Side-chain changes in a nanobody modelled against a Rieske protein

The starting design is a 116-residue nanobody (VHH) with no settled position on its target, a Rieske (2Fe-2S) protein from Bradymonadales. Every structure and effect described here is computed rather than measured, each effect resting on how a predicted interface is rated.

Target sequence: MATREELLAQGFEEVCGLDEVGKVLPSRFKVGDRAVLLCMDGERVRAVDEICPHKSRSMAYGVIFDGKIICPHHQYAFDLETGRCDHRSAPVHVYEVVVEEERVWVRP

Starting design: QLQLVESGGGLVQAGGSMRLSCAASGTIINYVVGWHRQAPGKQRELVAKIFRDATYDDDSVKGRFTISRDNTKNTVYLQMNSLKVEDTAVYYCAAIPLSDDGDPYWGQGTQVTVSS

Residues are numbered sequentially along each chain, not by an antibody scheme. All changes are in the binder, whose variable loops are CDR1, CDR2 and CDR3. Each mutant is made from, and compared with, the best design so far, called the incumbent.

1. With isoleucine in place of Thr55 in CDR2 and tyrosine in place of Asp103 in CDR3, the mutant underperforms the starting design in silico. Both changes add hydrophobic surface, but neither design docks reliably, so no contact explains the loss.

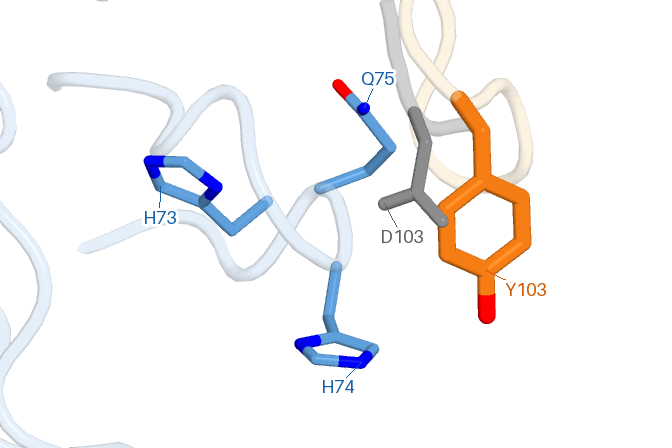
Tyrosine in place of Asp103 near target His73, His74 and Gln75, with the old binder laid onto the new pose, the old side chain gray, the new one orange and target residues blue. Only one of the repeated predictions is pictured each time, with dashes for its possible hydrogen bonds; the description keeps to bonds found in a majority of the models.

2. Valine in place of Ala54 in CDR2 is predicted to destabilize the complex. The side chain becomes bulkier and branched, but the binder's placement stays uncertain and the cause cannot be traced.

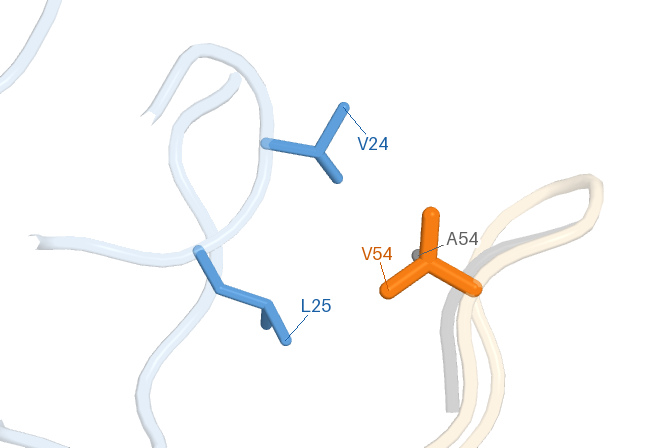
Valine in place of Ala54 beside target Val24 and Leu25, with the old binder overlaid on the new pose.

3. Glutamine in place of Asp103 underperforms in silico. It removes a negative charge from CDR3 while keeping a polar group, and yields no dependable interface to interpret.

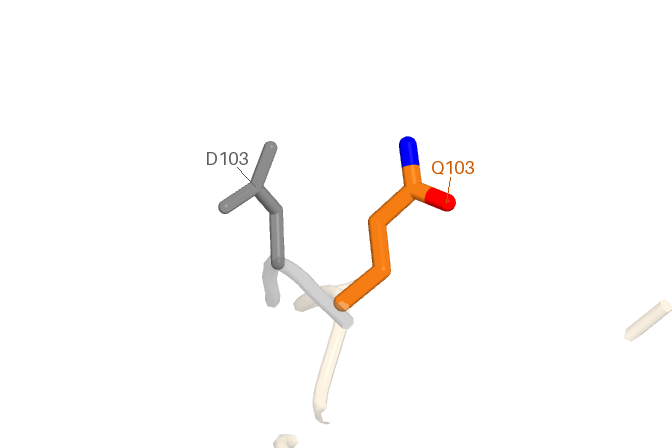
Glutamine in place of Asp103, with the old binder overlaid on the new pose and no target residue near enough to draw.

4. Glutamate in place of Ala54 leaves predicted stability about unchanged. The binder does now adopt a defined pose, with the glutamate lying along the target loop from Gly22 to Leu25 and hydrogen bonding to the backbone of Lys23 and Val24. A carboxylate suits exposed backbone amides, but it brings no net gain here, and the starting design remains the incumbent.

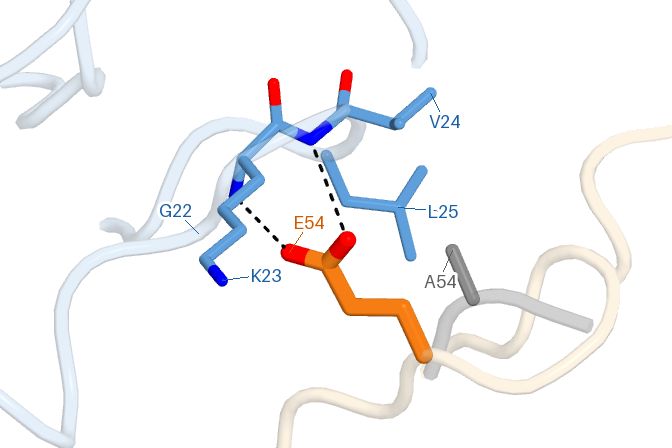
Glutamate in place of Ala54, with target Gly22, Lys23, Val24 and Leu25.

5. Threonine in place of Asp101 in CDR3 is predicted to destabilize the complex. A small hydroxyl-bearing residue replaces an acid, but the poses before and after are too uncertain to suggest why this matters.

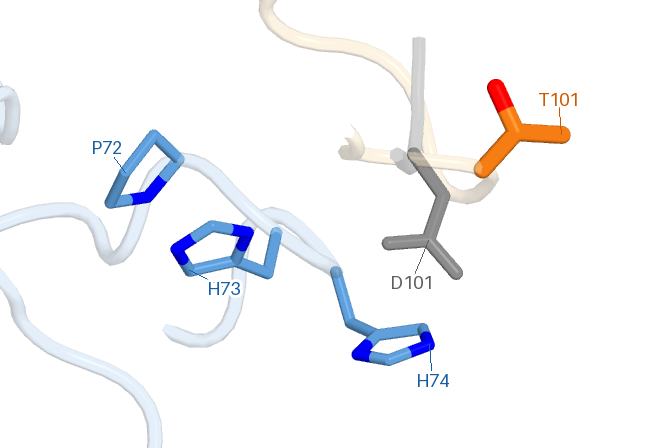
Threonine in place of Asp101, with target Pro72, His73 and His74.

6. This mutant combines tryptophan in place of Lys49, isoleucine in place of Thr55, serine in place of Tyr56 and serine in place of Asp103, and it underperforms in silico. Redistributing bulk and charge across CDR2 and CDR3 leaves the docking unresolved, and no single change can be blamed.

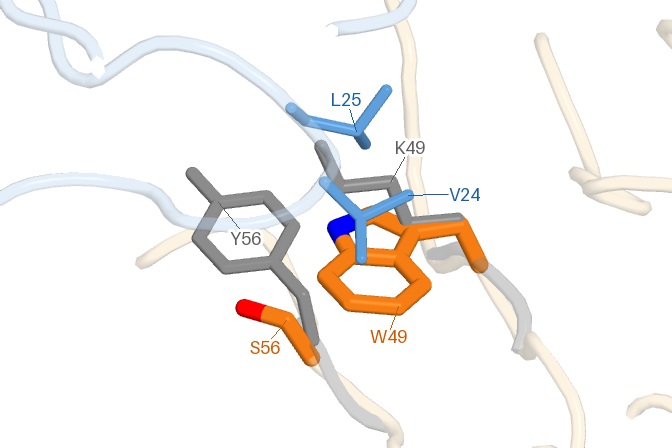
Tryptophan in place of Lys49 and serine in place of Tyr56, with target Val24 and Leu25 and the old binder overlaid on the new pose.

7. Leucine in place of Ser99 and phenylalanine in place of Pro104, both in CDR3, are together predicted to stabilize the complex. The binder takes up a defined position, with its Phe104 against target Tyr61 and its Leu99 only grazing target Gln75. The aromatic packing is the likelier source of the gain, although neither change is tested alone. Both pass into the new incumbent.

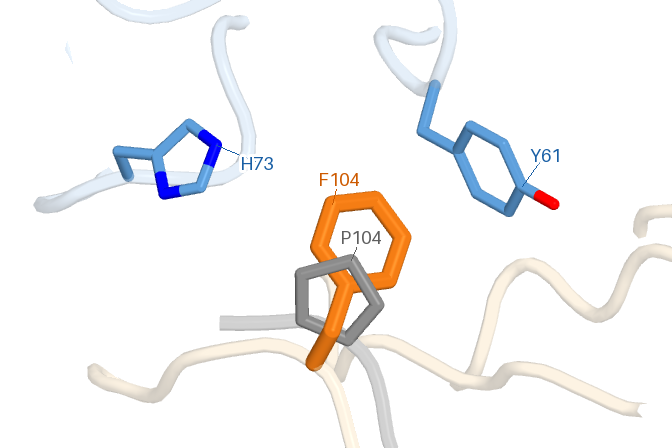
Phenylalanine in place of Pro104, with target Tyr61 and His73.

8. With serine in place of Asp100 in CDR3, the mutant roughly matches the incumbent in silico. Either residue hydrogen bonds to target Gln75 through its own backbone, which may explain why the side chain matters little here. Aspartate is retained.

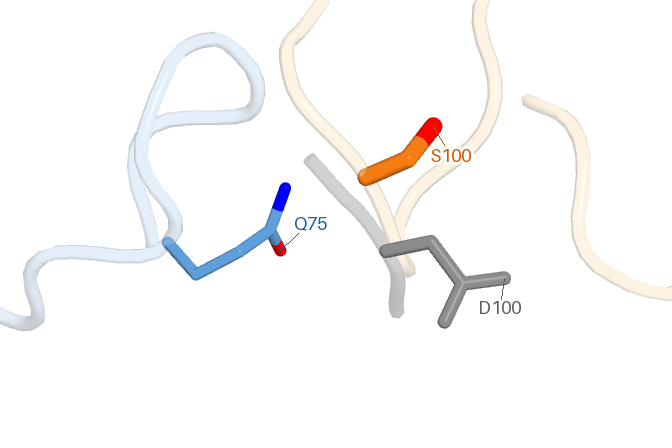
Serine in place of Asp100, with target Gln75.

9. Methionine in place of Val32 in CDR1 is predicted to destabilize the complex severely. The valine rests against target Tyr61, whereas the mutant has no reliable placement. The longer side chain probably cannot fit where compact valine meets the ring.

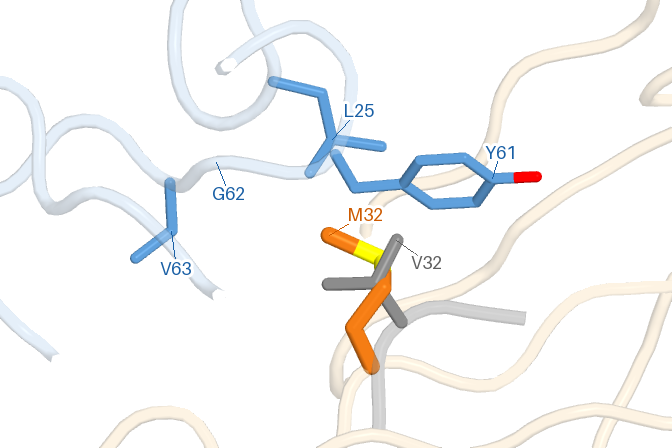
Methionine in place of Val32, with target Leu25, Tyr61, Gly62 and Val63.

10. Phenylalanine in place of Leu98 in CDR3 outperforms the incumbent in silico and is carried forward. The leucine contacts target Val63 and makes a backbone hydrogen bond to target Gln75. The phenylalanine lacks that bond but reaches both Val63 and Ile70, suggesting that fuller coverage of this hydrophobic target patch is worth the exchange.

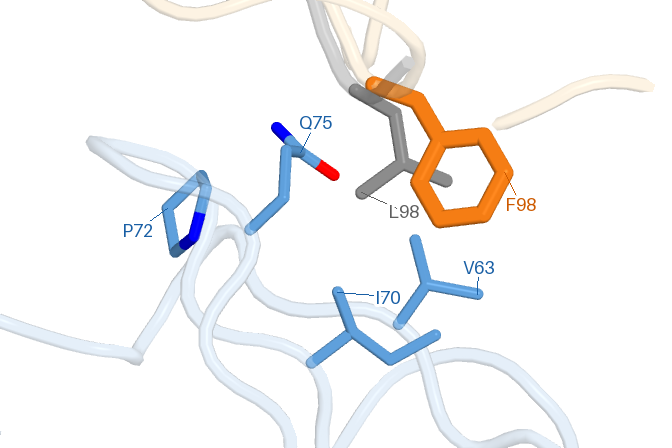
Phenylalanine in place of Leu98, with target Val63, Ile70, Pro72 and Gln75.

11. A mutant with isoleucine in place of Phe98 and asparagine in place of Asp101 underperforms by a wide margin in silico. In the incumbent, Phe98 covers target Val63 and Ile70, while Asp101 merely brushes target His73, His74 and Gln75. The mutant no longer docks convincingly. Loss of the ring is a plausible cause, but the asparagine may contribute.

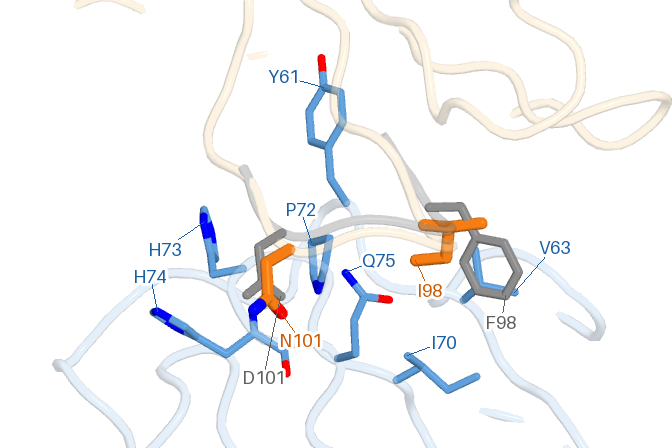
Isoleucine in place of Phe98 and asparagine in place of Asp101, with target residues including Val63, Ile70, His73 and Gln75.

12. Aspartate in place of Tyr56 in CDR2 is predicted to stabilize the complex greatly, and this mutant becomes the incumbent. The tyrosine lies against target Ser27 and hydrogen bonds to the backbone of target Arg28. The aspartate instead hydrogen bonds to Ser27 and contacts target Leu25, while binder Asp59 comes to rest on target Phe29. The shorter side chain may let this part of the binder sit more snugly along the target strand.

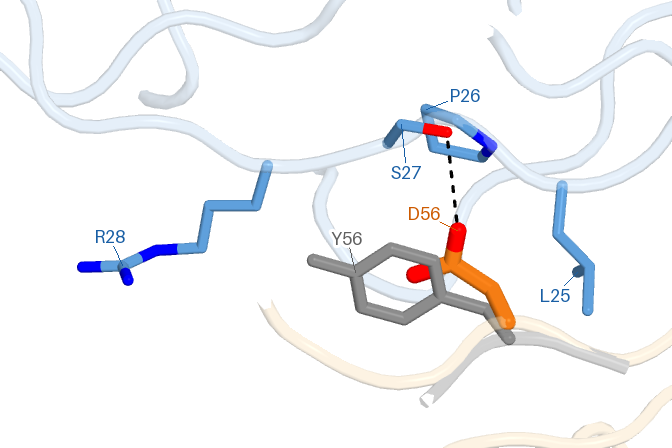
Aspartate in place of Tyr56, with target Leu25, Pro26, Ser27 and Arg28.

13. Glutamate in place of Ala54, paired with serine in place of Asp100, underperforms in silico. Where alanine touches target Val24 and Leu25, glutamate contacts Lys23 through Leu25 and hydrogen bonds to their backbone. Binder position 100 keeps its backbone bond to target Gln75. Although some packing is gained elsewhere, binder Asp56 trades its contacts with target Leu25 and Ser27 for a bond to the Arg28 backbone, and binder Asp59 leaves target Phe29. These losses may outweigh the gains.

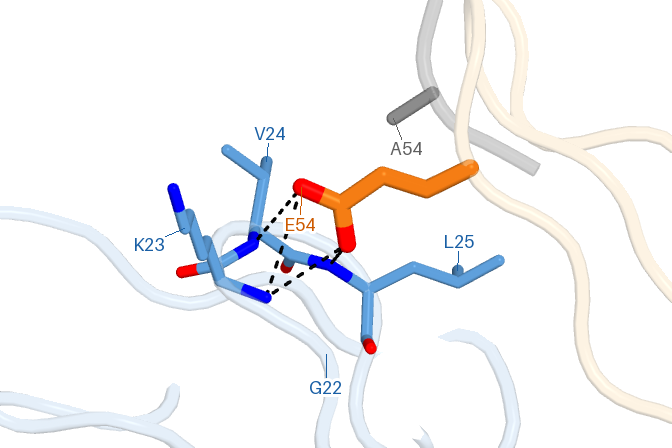
Glutamate in place of Ala54 in the double mutant, with target Gly22 through Leu25.

14. On its own, glutamate in place of Ala54 is predicted to destabilize the incumbent complex. It again bonds to the target backbone from Lys23 to Leu25, and binder Val32, Phe51 and Leu99 gain packing. However, binder Asp56, Ile96 and Phe98 lose touch with target Leu25, His73 and Ile70, respectively. Attractive local bonds seem to come at the cost of a shift across the wider interface.

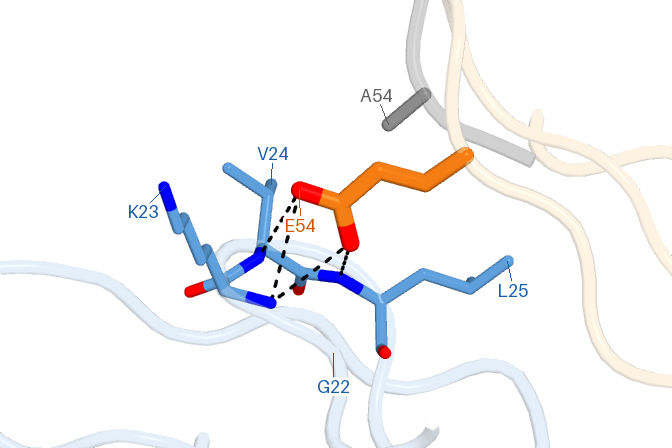
Glutamate in place of Ala54 as a single change, with target Gly22 through Leu25.

15. Arginine in place of Val33, tyrosine in place of Asp56, tyrosine in place of Ile96 and serine in place of Asp100 together underperform heavily in silico. In CDR1, Val33 grazes target Tyr61, but the arginine finds no lasting partner. Binder Tyr56 loses the hydrogen bond to target Ser27, and binder Ser100 only skims target Gln75. In CDR3, Tyr96 keeps contact with target Pro72 and bonds to the Tyr61 backbone, but gives up the isoleucine's packing against Tyr61 and His73. Binder Phe104 also leaves target His73, though new contacts form elsewhere. Undoing the change from mutant 12 probably contributes, but the effects cannot be separated.

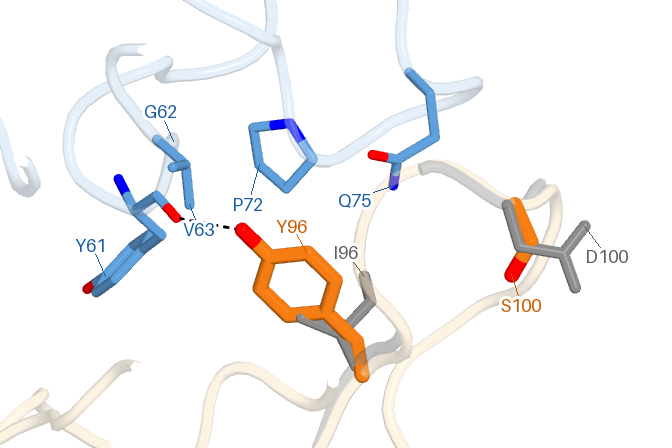
Tyrosine in place of Ile96 and serine in place of Asp100, with target residues including Tyr61, Pro72 and Gln75 and the old binder overlaid on the new pose.

16. Glutamate in place of Ala54, tryptophan in place of Asp56, valine in place of Ile96 and arginine in place of Pro97 together outperform the incumbent in silico, and all are adopted. The glutamate again bonds to the target backbone from Lys23 to Leu25. The tryptophan gives up the aspartate's contacts to lie along target Ser27 and Arg28, hydrogen bonding to the latter's backbone. In CDR3, Val96 keeps target Tyr61 and Pro72 but not His73, and Arg97 makes no persistent contact where proline lightly touches target Pro72 and Gln75. Binder Phe51 and Phe104 gain target Val24 and Pro72, respectively, while binder Lys49 loses its packing against target Ala60 and binder Leu99 its backbone bond to target Gln75. The glutamate may be better accommodated beside tryptophan, but the gain belongs to the set.

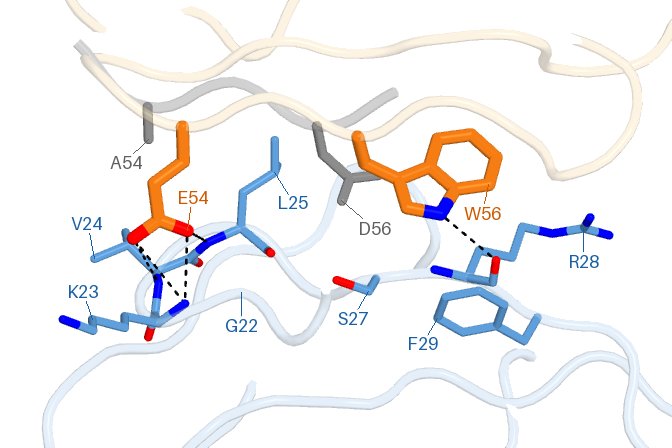
Glutamate in place of Ala54 and tryptophan in place of Asp56, with target Gly22 through Leu25 and Ser27 through Phe29.

17. Tyrosine in place of Trp56 is predicted to destabilize the complex sharply, so tryptophan stays. Local contacts do not explain this, since both rings meet target Ser27 and Arg28 and both residues bond to the Arg28 backbone. Farther off, binder Leu99 regains its bond to target Gln75, while binder Asp59 parts from target Phe29. That last contact also appears when aspartate replaces tyrosine in mutant 12, so position 56 may act through the seating of the neighbouring framework rather than through size alone.

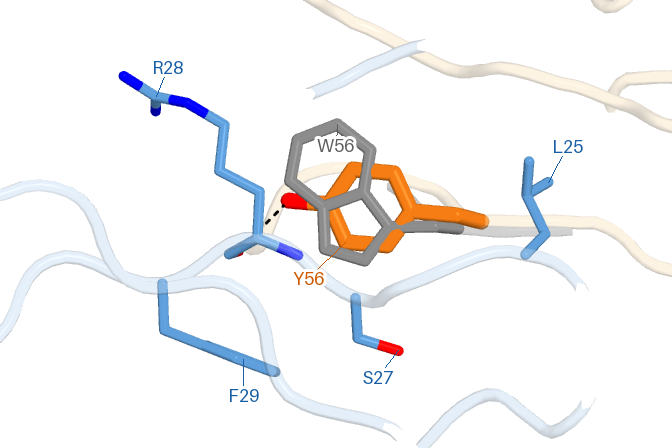
Tyrosine in place of Trp56, with target Leu25, Ser27, Arg28 and Phe29.

The best design overall is mutant 16, which far outperforms the starting design in silico and has a confidently predicted interface. It differs from the start in carrying Glu54, Trp56, Val96, Arg97, Phe98, Leu99 and Phe104.

Final design: QLQLVESGGGLVQAGGSMRLSCAASGTIINYVVGWHRQAPGKQRELVAKIFRDETWDDDSVKGRFTISRDNTKNTVYLQMNSLKVEDTAVYYCAAVRFLDDGDFYWGQGTQVTVSS

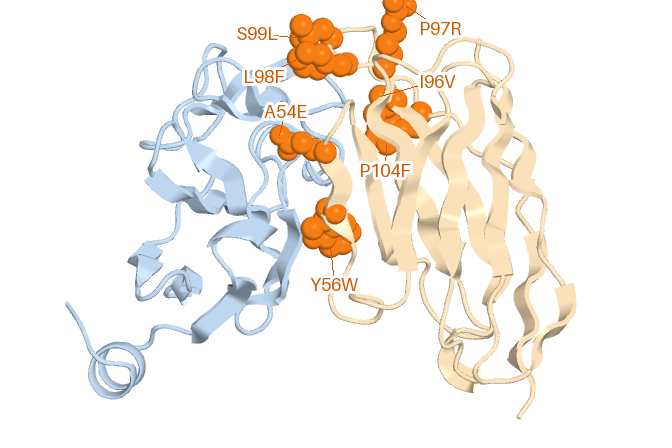
The whole final complex, with the target pale blue, the binder pale orange and the side chains that differ from the start as orange spheres.

The predictions favor a binder that surrounds target Tyr61 and covers the hydrophobic surface beside it. Binder Val32, Leu46, Val96 and Phe104 enclose that tyrosine, with hydrogen bonds to it from His36 and the Gly34 backbone. The favored side chains are compact at position 32 and aromatic at 98, where phenylalanine spans target Val63 and Ile70. A ring at 104, reaching target Tyr61, Pro72 and His73, also appears favorable, though it is introduced only alongside Leu99. Binder position 100 meets target Gln75 through its backbone and tolerates serine when changed alone.

Along the target segment from Lys23 to Phe29, the predictions favor tryptophan at binder position 56, or aspartate in the earlier setting, each with binder Asp59 against target Phe29. Binder Lys49 bonds to the backbone of target Pro26 and Ala60, binder Phe51 covers target Val24, Leu25 and Val63, and framework Lys62 forms a salt bridge with target Glu20, which also lies close to the like-charged Asp59. Glutamate at binder position 54 complements the target loop's backbone, but features in a predicted gain only together with Trp56, Val96 and Arg97.

The predictions argue against methionine at binder position 32, tyrosine at 56 and the smaller aliphatic residues tried at 98. They also disfavor adding hydrogen bonds at one site at the expense of established contacts across the rest of the interface.